User: The target is peroxiredoxin from Mycena.

Target sequence: MMRPLLAVVSRSARLAAPGVHNVHRLARLPISPRPVQALRAVTSVASSIGHGDASTVVPGDKLSATATVKELKADAPAPFDFPAGRHIIVGVPGAFTGTCSAQIPGYINAFDTFKTRGIEQIAVVAVNDVFVLKAWKESLAPEGTPIRFIADDTGAFSKSLGLLFDASPLLGSVRAKRFVIIAKGDTVETVAVENVPSELTVTDAKTILAQLA

Starting binder sequence: SKEEEEFLYVVGTVVALMLKVEGNLTNQRQILEAFGKGYEMSKDEVTDILVDYNYLRRKSKSEEEFLRAFFKELGFSDEEIEELIATVKELQ

Co-folded model of the target and the binder:
Amino acid sequence: MMRPLLAVVSRSARLAAPGVHNVHRLARLPISPRPVQALRAVTSVASSIGHGDASTVVPGDKLSATATVKELKADAPAPFDFPAGRHIIVGVPGAFTGTCSAQIPGYINAFDTFKTRGIEQIAVVAVNDVFVLKAWKESLAPEGTPIRFIADDTGAFSKSLGLLFDASPLLGSVRAKRFVIIAKGDTVETVAVENVPSELTVTDAKTILAQLA
Amino acid sequence: SKEEEEFLYVVGTVVALMLKVEGNLTNQRQILEAFGKGYEMSKDEVTDILVDYNYLRRKSKSEEEFLRAFFKELGFSDEEIEELIATVKELQ
């Protein structure tokens, strides 16, 4: 089917691709085409991406073998452990923050679907102490969850990823950004980081799950 | 037409740039948003395309298989798809 001469809009059937939703918006938009302006905008963004923070984790990087975290006991630091297969790490600026109802319950509720799609483990990581993370886990999943809640209390694990930020104005300290990593063993495959820590654009469970086979 | 050729070139450029940041959903979204700004694409429409792109990328066994599947899902004709693939390969 031929697209209209002057628009990005096309006569599109609903996409049959597996996922949460279909793309079918293009046929009805009455917009003037601006290919030169779009090319400039895309090229400008691509150039700025190349000037990004070189310390921030990218696909192909290795997870830290030495940065320690805590999970159950405050006096039991250990390296973050993960399976040889594919697993997800969800970083958040803080337990009990206002995004709890939108993000982490989505991962809890969809855990079995993530497993079916090849994810062996999901771990939530925050720069909080283990007592806070334990209380938060019990609050979000009073009947329990296989999802691990990991205290990166020193920030060393999030620092090793280049994913700390100064949250002093809102949270009083340095915290982890909102992020999602999909890794296989120690090797990072997918990185999603929210540019605005309070937003959910690329890190919500529904968006992450819909991309998995 | 000249405008249609320019549009296909921009679409091919967008995909070529997204391939260069494979696995980085934030960067891929930024590229798609820059493209969509001139065409009034909503945040949900950008998310839908981002998801479909990465789903098909993971499912496909080769880059060419991916490109054909993705451009077909976007509604391009077979002739347009060949031009788009050529643009992507040229820019890599």
């Amino acid at each position: 089917m031929m697209r209209p001469l002057l628009a990005v809009v096309s006569r599109s059937a609903r996409l049959a691709a597996p996922g949460v939703h279909n793309v079918h918006r293009l046929a009805r938009l009455p917009i003037s085409p601006r290919p030169v302006q779009a090319l400039r905008a895309v090229t400008s963004v691509a150039s700025s991406i190349g000037h990004g923070d070189a310390s921030t984790v990218v696909p192909g990087d290795k997870l830290s073998a030495t940065a320690t975290v805590k999970e159950l006991k405050a006096d039991a630091p250990a390296p973050f452990d993960f399976p040889a297969g594919r697993h997800i790490i969800v970083g958040v600026p803080g337990a009990f923050t206002g995004t709890c109802s939108a993000q982490i319950p989505g991962y809890i509720n969809a855990f079995d679907t993530f497993k079916t799609r090849g994810i062996e483990q999901i771990a939530v990581v925050a720069v909080n102490d283990v007592f806070v993370l334990k209380a938060w886990k019990e609050s979000l999943a009073p009947e329990g969850t296989p999802i691990r809640f990991i205290a990166d209390d020193t920030g060393a694990f999030s620092k090793s990823l280049g994913l700390l930020f100064d949250a002093s104005p809102l949270l009083g300290s340095v915290r982890a950004k909102r992020f999602v990593i999909i890794a296989k063993g120690d090797t990072v495959e997918t990185v999603a980081v929210e540019n605005v820590p309070s937003e959910l654009t690329v890190t919500d469970a529904k968006t992450i799950l819909a991309q998995l086979a | 037409s000249k405008e249609e050729e320019e549009f296909l070139y921009v679409v091919g450029t967008v995909v070529a740039l997204m391939l260069k940041v494979e696995g980085n959903l934030t960067n891929q979204r930024q590229i798609l948003e820059a493209f969509g700004k001139g065409y009034e694409m909503s945040k949900d429409e950008v998310t839908d395309i981002l998801v479909d792109y990465n789903y098909l990328r993971r499912k496909s066994k080769s880059e060419e298989e991916f490109l054909r599947a993705f451009f077909k899902e976007l509604g391009f004709s077979d002739e347009e798809i060949e031009e788009l693939i050529a643009t992507v390969k040229e820019l890599q």

Model: All structures and binding effects discussed here are computed predictions, not laboratory measurements.

User: What happens with valine in place of the binder's Gly38?

Model: The modelled interface improves. Gly38, in helix 2, only grazes the target's Ser32, whereas valine rests against target Arg34, Gln37 and Ala38, probably filling space that glycine leaves empty. The pose also shifts: binder Tyr39 moves from target Pro33 to Arg34, and binder Met41 reaches target Leu26. This variant becomes the template, the design that further changes build on.

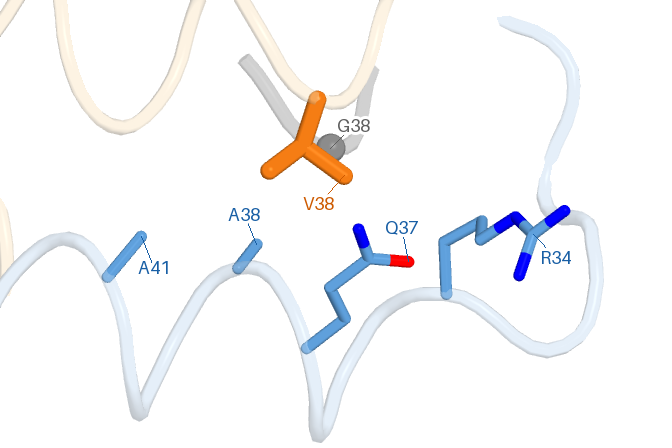
Valine (orange) in place of Gly38 (gray), with target Arg34, Gln37, Ala38 and Ala41 in blue. These views use one predicted model apiece and draw its polar contacts as dashes; the text goes by what most predictions agree on, which may be fewer bonds.

User: And serine in place of Leu25?

Model: Computed binding goes down sharply. This helix 2 leucine packs against target Thr190, Ala192 and Gln211, and its backbone hydrogen-bonds to that of target Val191. The serine variant has no reliable pose, suggesting that a small polar group cannot replace the leucine's nonpolar bulk.

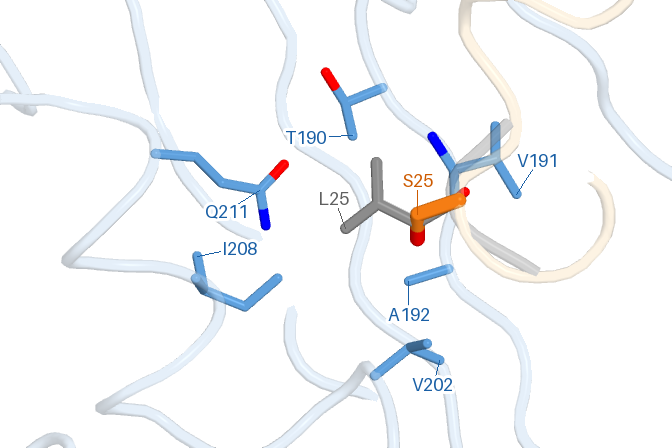
Serine in place of Leu25, overlaid on the template's pose near target Thr190, Val191, Ala192 and Gln211.

User: What about lysine in place of Glu73, in helix 4?

Model: It is expected to hurt. Glutamate brushes target Val23 and His24, and lysine only His24. A salt bridge appears between binder Asp48 and target Lys206, so the contacts don't readily explain the loss. The reversed charge may suit this arginine-rich stretch of the target less well.

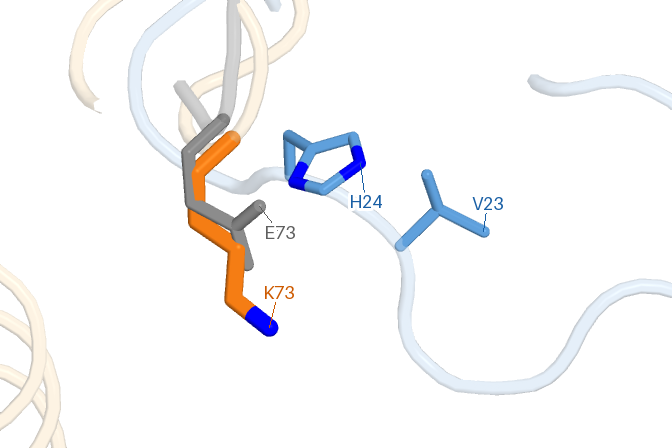
Lysine in place of Glu73, beside target Val23 and His24.

User: How does lysine in place of Arg58 fare?

Model: Predicted binding is about the same. The helix 3 arginine lies near the like-charged target Arg86, while lysine leans on target Gln211. Elsewhere, binder contacts with target Lys206 form and others with His24 disappear, perhaps cancelling out. The template keeps arginine.

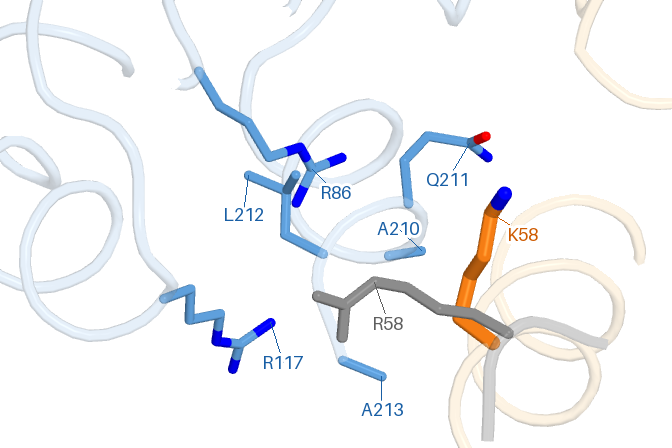
Lysine in place of Arg58, with target Arg86 and Gln211.

User: Asparagine in place of Gln30?

Model: Computed binding hardly moves. From helix 2, glutamine skims target Val45, Ile49 and Asn195, and the shorter asparagine hydrogen-bonds to Asn195. That bond may merely replace one with water. Gln30 stays.

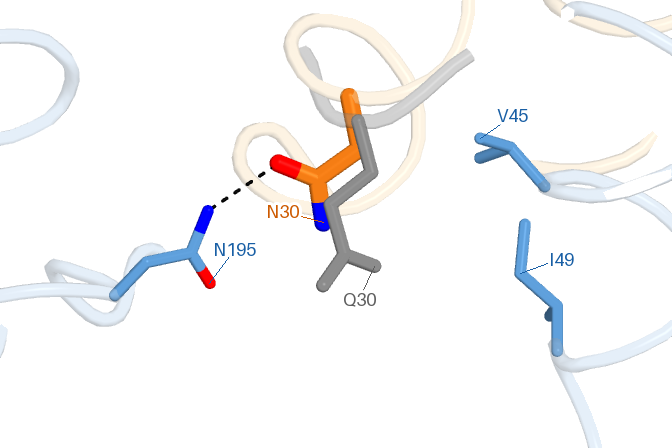
Asparagine in place of Gln30, near target Val45, Ile49 and Asn195.

User: What does arginine in place of Phe35 do?

Model: It brings a large predicted loss. The phenylalanine, in helix 2, sits against target Leu26 and Leu29, and with arginine no dependable pose emerges. A charged group is probably costly to bury against these leucines.

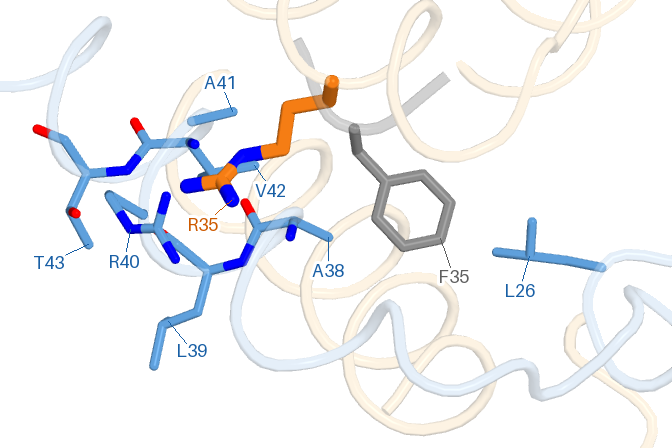
Arginine in place of Phe35, overlaid on the template's pose near target Leu26, Ala38, Leu39 and Val42.

User: And arginine in place of Tyr9, in helix 1?

Model: This variant is a poorer predicted binder. Tyrosine lies against target Leu39, but arginine finds no lasting partner. The pose shifts, with binder Phe7 leaving target Leu29 and Ile31, and binder Phe35 leaving target Leu26. New polar contacts elsewhere apparently cannot repay the lost hydrophobic packing.

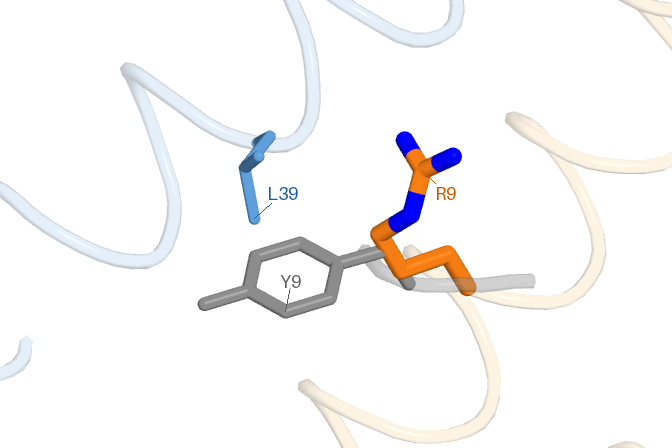
Arginine in place of Tyr9, with target Leu39.

User: How about histidine in place of Phe76?

Model: The predictions show essentially no difference. This loop phenylalanine touches target Leu26 and Ala27, and histidine retains only Ala27. A smaller, more polar ring seems tolerable here, but Phe76 remains in the template.

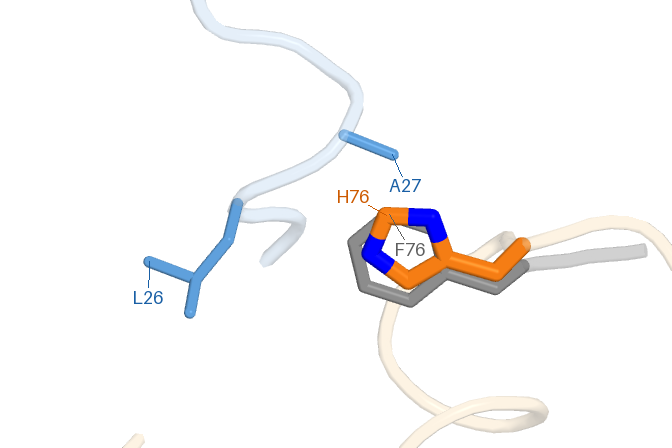
Histidine in place of Phe76, beside target Leu26 and Ala27.

User: Aspartate in place of Met41?

Model: The modelled interface deteriorates severely. Methionine reaches from a loop to target Leu26, while the aspartate variant cannot be placed with confidence. A short, charged side chain presumably fits badly against the nonpolar patch that binder Phe35 also covers.

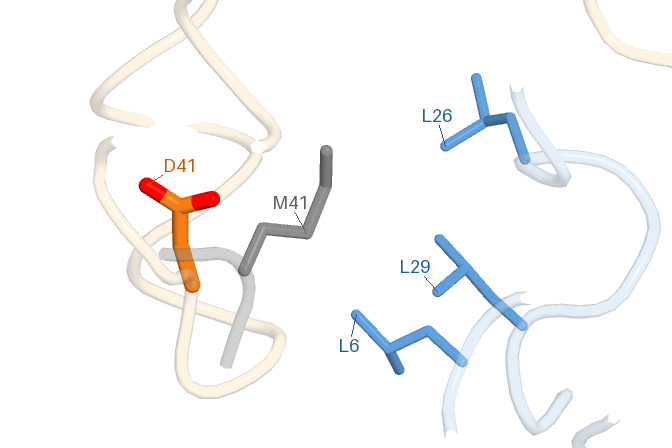
Aspartate in place of Met41, overlaid on the template's pose near target Leu6, Leu26 and Leu29.

User: What comes of isoleucine in place of Thr26?

Model: A steep fall in computed binding. The threonine, early in helix 2, packs on target Val193 and hydrogen-bonds to its backbone. Isoleucine keeps the packing and extends it to target Glu194, Asn195 and Val202, but has no hydroxyl for the bond. That bond likely matters more than added contact, and the extra bulk may also crowd the site.

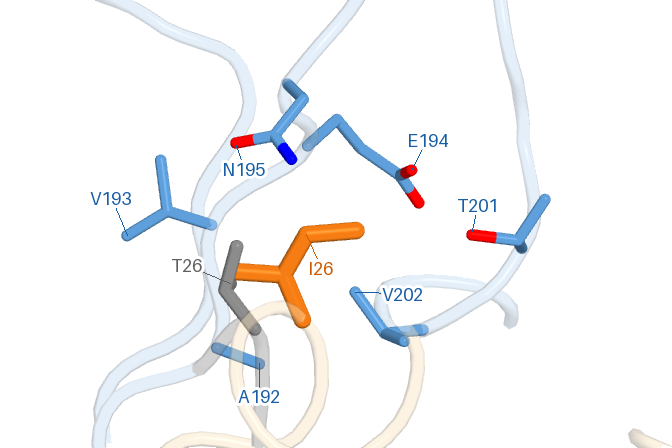
Isoleucine in place of Thr26, among target Val193, Glu194, Asn195 and Val202.

User: And valine in place of Asn24?

Model: That is a predicted loss. The loop asparagine lightly touches target Pro59 and Val191, and valine settles against Pro59. Further away, binder Ile49 and Asp52 lose hold of target His24 as other contacts form. The cause is unclear, though branched valine may suit the turn into helix 2 less well.

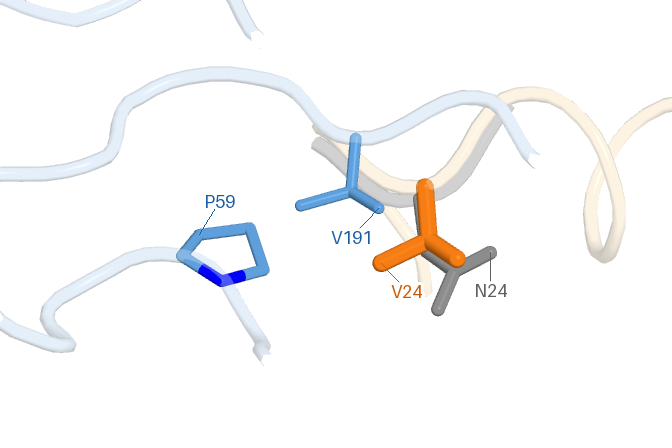
Valine in place of Asn24, near target Pro59 and Val191.

User: What about proline in place of Gly23, in the same loop?

Model: It is expected to hurt badly. Glycine makes a backbone hydrogen bond with target Val191, whereas proline holds no steady contact, and binder Leu25 loses its own backbone bond to Val191. With a rigid ring and no amide hydrogen, proline probably prevents the loop from pairing with the target's strand.

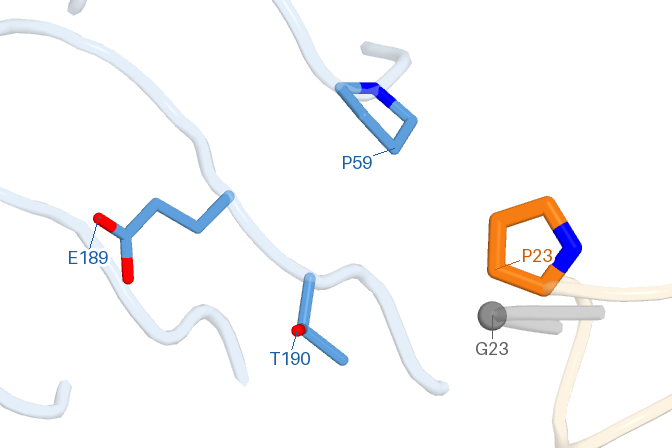
Proline in place of Gly23, with target Pro59, Glu189 and Thr190.

User: How does leucine in place of Asn54 do?

Model: It makes a better predicted binder. Asparagine, in helix 3, rests on target Gln211, and leucine covers Ala210 as well, plausibly giving that target helix a better nonpolar partner. Binder Arg58 also reaches target Ala213, and binder Arg29 hydrogen-bonds to the backbone of target Thr201. This variant, carrying Val38 and Leu54, is now the template.

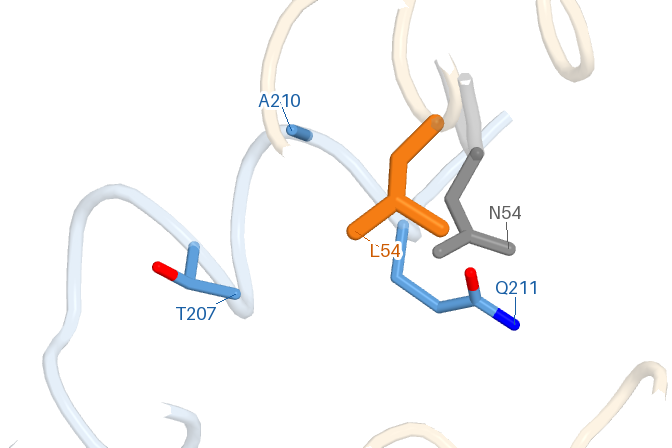
Leucine in place of Asn54, beside target Thr207, Ala210 and Gln211.

User: Alanine in place of Glu4?

Model: Predicted binding stays roughly level. This helix 1 glutamate has no consistent target partner, and alanine merely grazes target Ile31, so the position seems peripheral. Contacts gained elsewhere bring no clear benefit, and Glu4 stays.

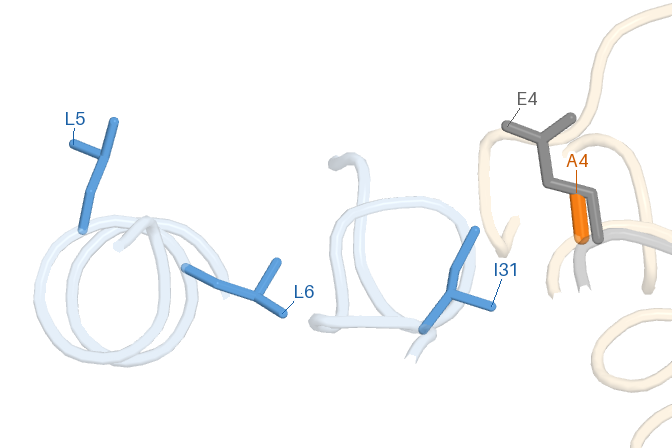
Alanine in place of Glu4, near target Leu5, Leu6 and Ile31.

User: What about valine in place of Arg29?

Model: There is no clear predicted gain or loss. From helix 2, arginine packs on target Thr201 and Val202 and hydrogen-bonds to the Thr201 backbone. Valine keeps only Val202, but binder Thr47 picks up target Thr201 and binder Lys43 meets target Glu199, which may compensate. The template retains Arg29.

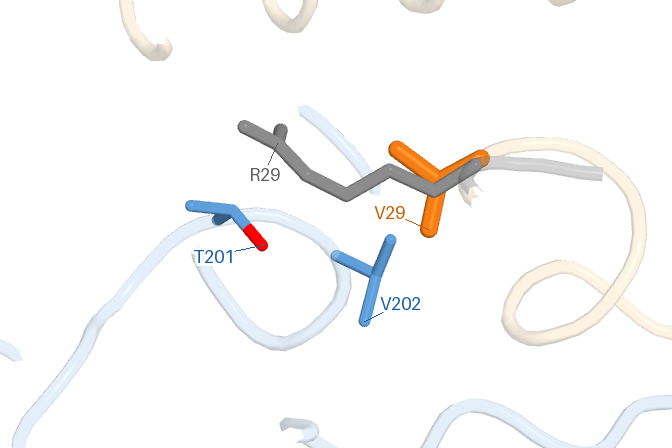
Valine in place of Arg29, with target Thr201 and Val202.

User: And lysine in place of Arg58, now with Leu54 present?

Model: Computed binding is again little changed. Arginine here lies along target Leu212 and Ala213, while lysine touches Gln211. Either long, positive side chain appears acceptable, and arginine stays.

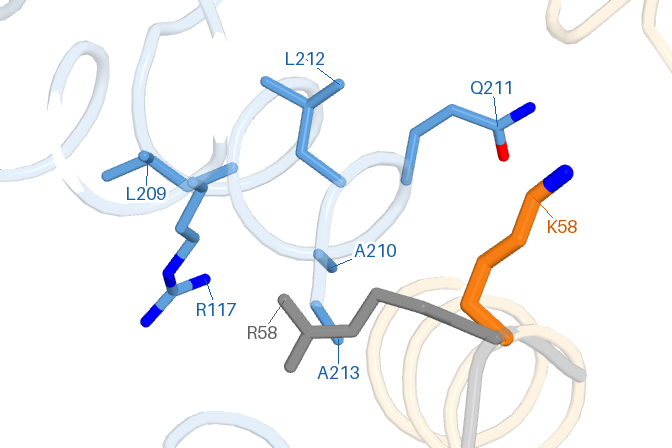
Lysine in place of Arg58, beside target Gln211, Leu212 and Ala213.

User: Methionine in place of Tyr55?

Model: The modelled interface is about as good as before. In the template, this helix 3 tyrosine scarcely reaches target Ala210, while methionine packs on target Ala213. The ring seems dispensable, but the change is not carried forward.

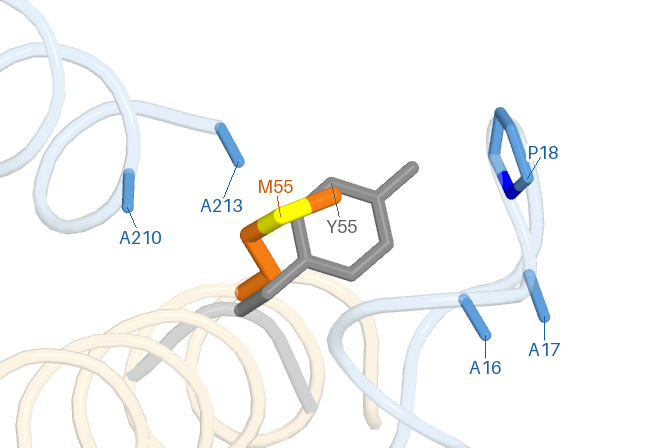
Methionine in place of Tyr55, near target Pro18, Ala210 and Ala213.

User: Which design is best overall?

Model: The one with valine in place of Gly38 and leucine in place of Asn54. It is a far better predicted binder than the starting design, and its interface is modelled with confidence.

Final sequence: SKEEEEFLYVVGTVVALMLKVEGNLTNQRQILEAFGKVYEMSKDEVTDILVDYLYLRRKSKSEEEFLRAFFKELGFSDEEIEELIATVKELQ

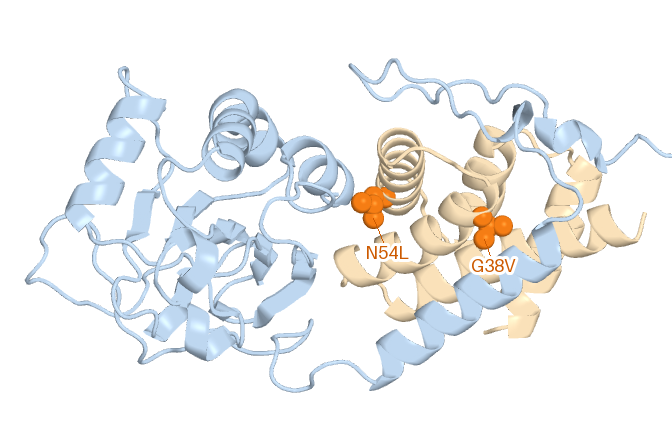
The final complex, with the target pale blue, the binder pale orange, and binder Val38 and Leu54 as orange spheres.

User: What does this target want from a binder?

Model: The predictions favor nonpolar packing together with hydrogen bonds to a target strand. On the binder, that means flexible Gly23 and bulky, nonpolar Leu25 pairing with the backbone of target Val191, Asn24 between them, and Thr26 offering a hydroxyl to the backbone of target Val193.

They also favor binder Phe35 and Met41 by target Leu26, and aromatic Tyr9 on target Leu39. The predicted gains come from nonpolar side chains against target helices: Val38 on target Arg34, Gln37 and Ala38, and Leu54 on target Ala210 and Gln211. Binder positions 4, 29, 30, 55, 58 and 76 tolerate the alternatives tried.

The changes to avoid, by these predictions, are charges at binder positions 9, 35 and 41, proline at 23, valine at 24, serine at 25, isoleucine at 26 and lysine at 73. An extra contact alone does not ensure better computed binding, especially when it costs a hydrogen bond to the target's strand.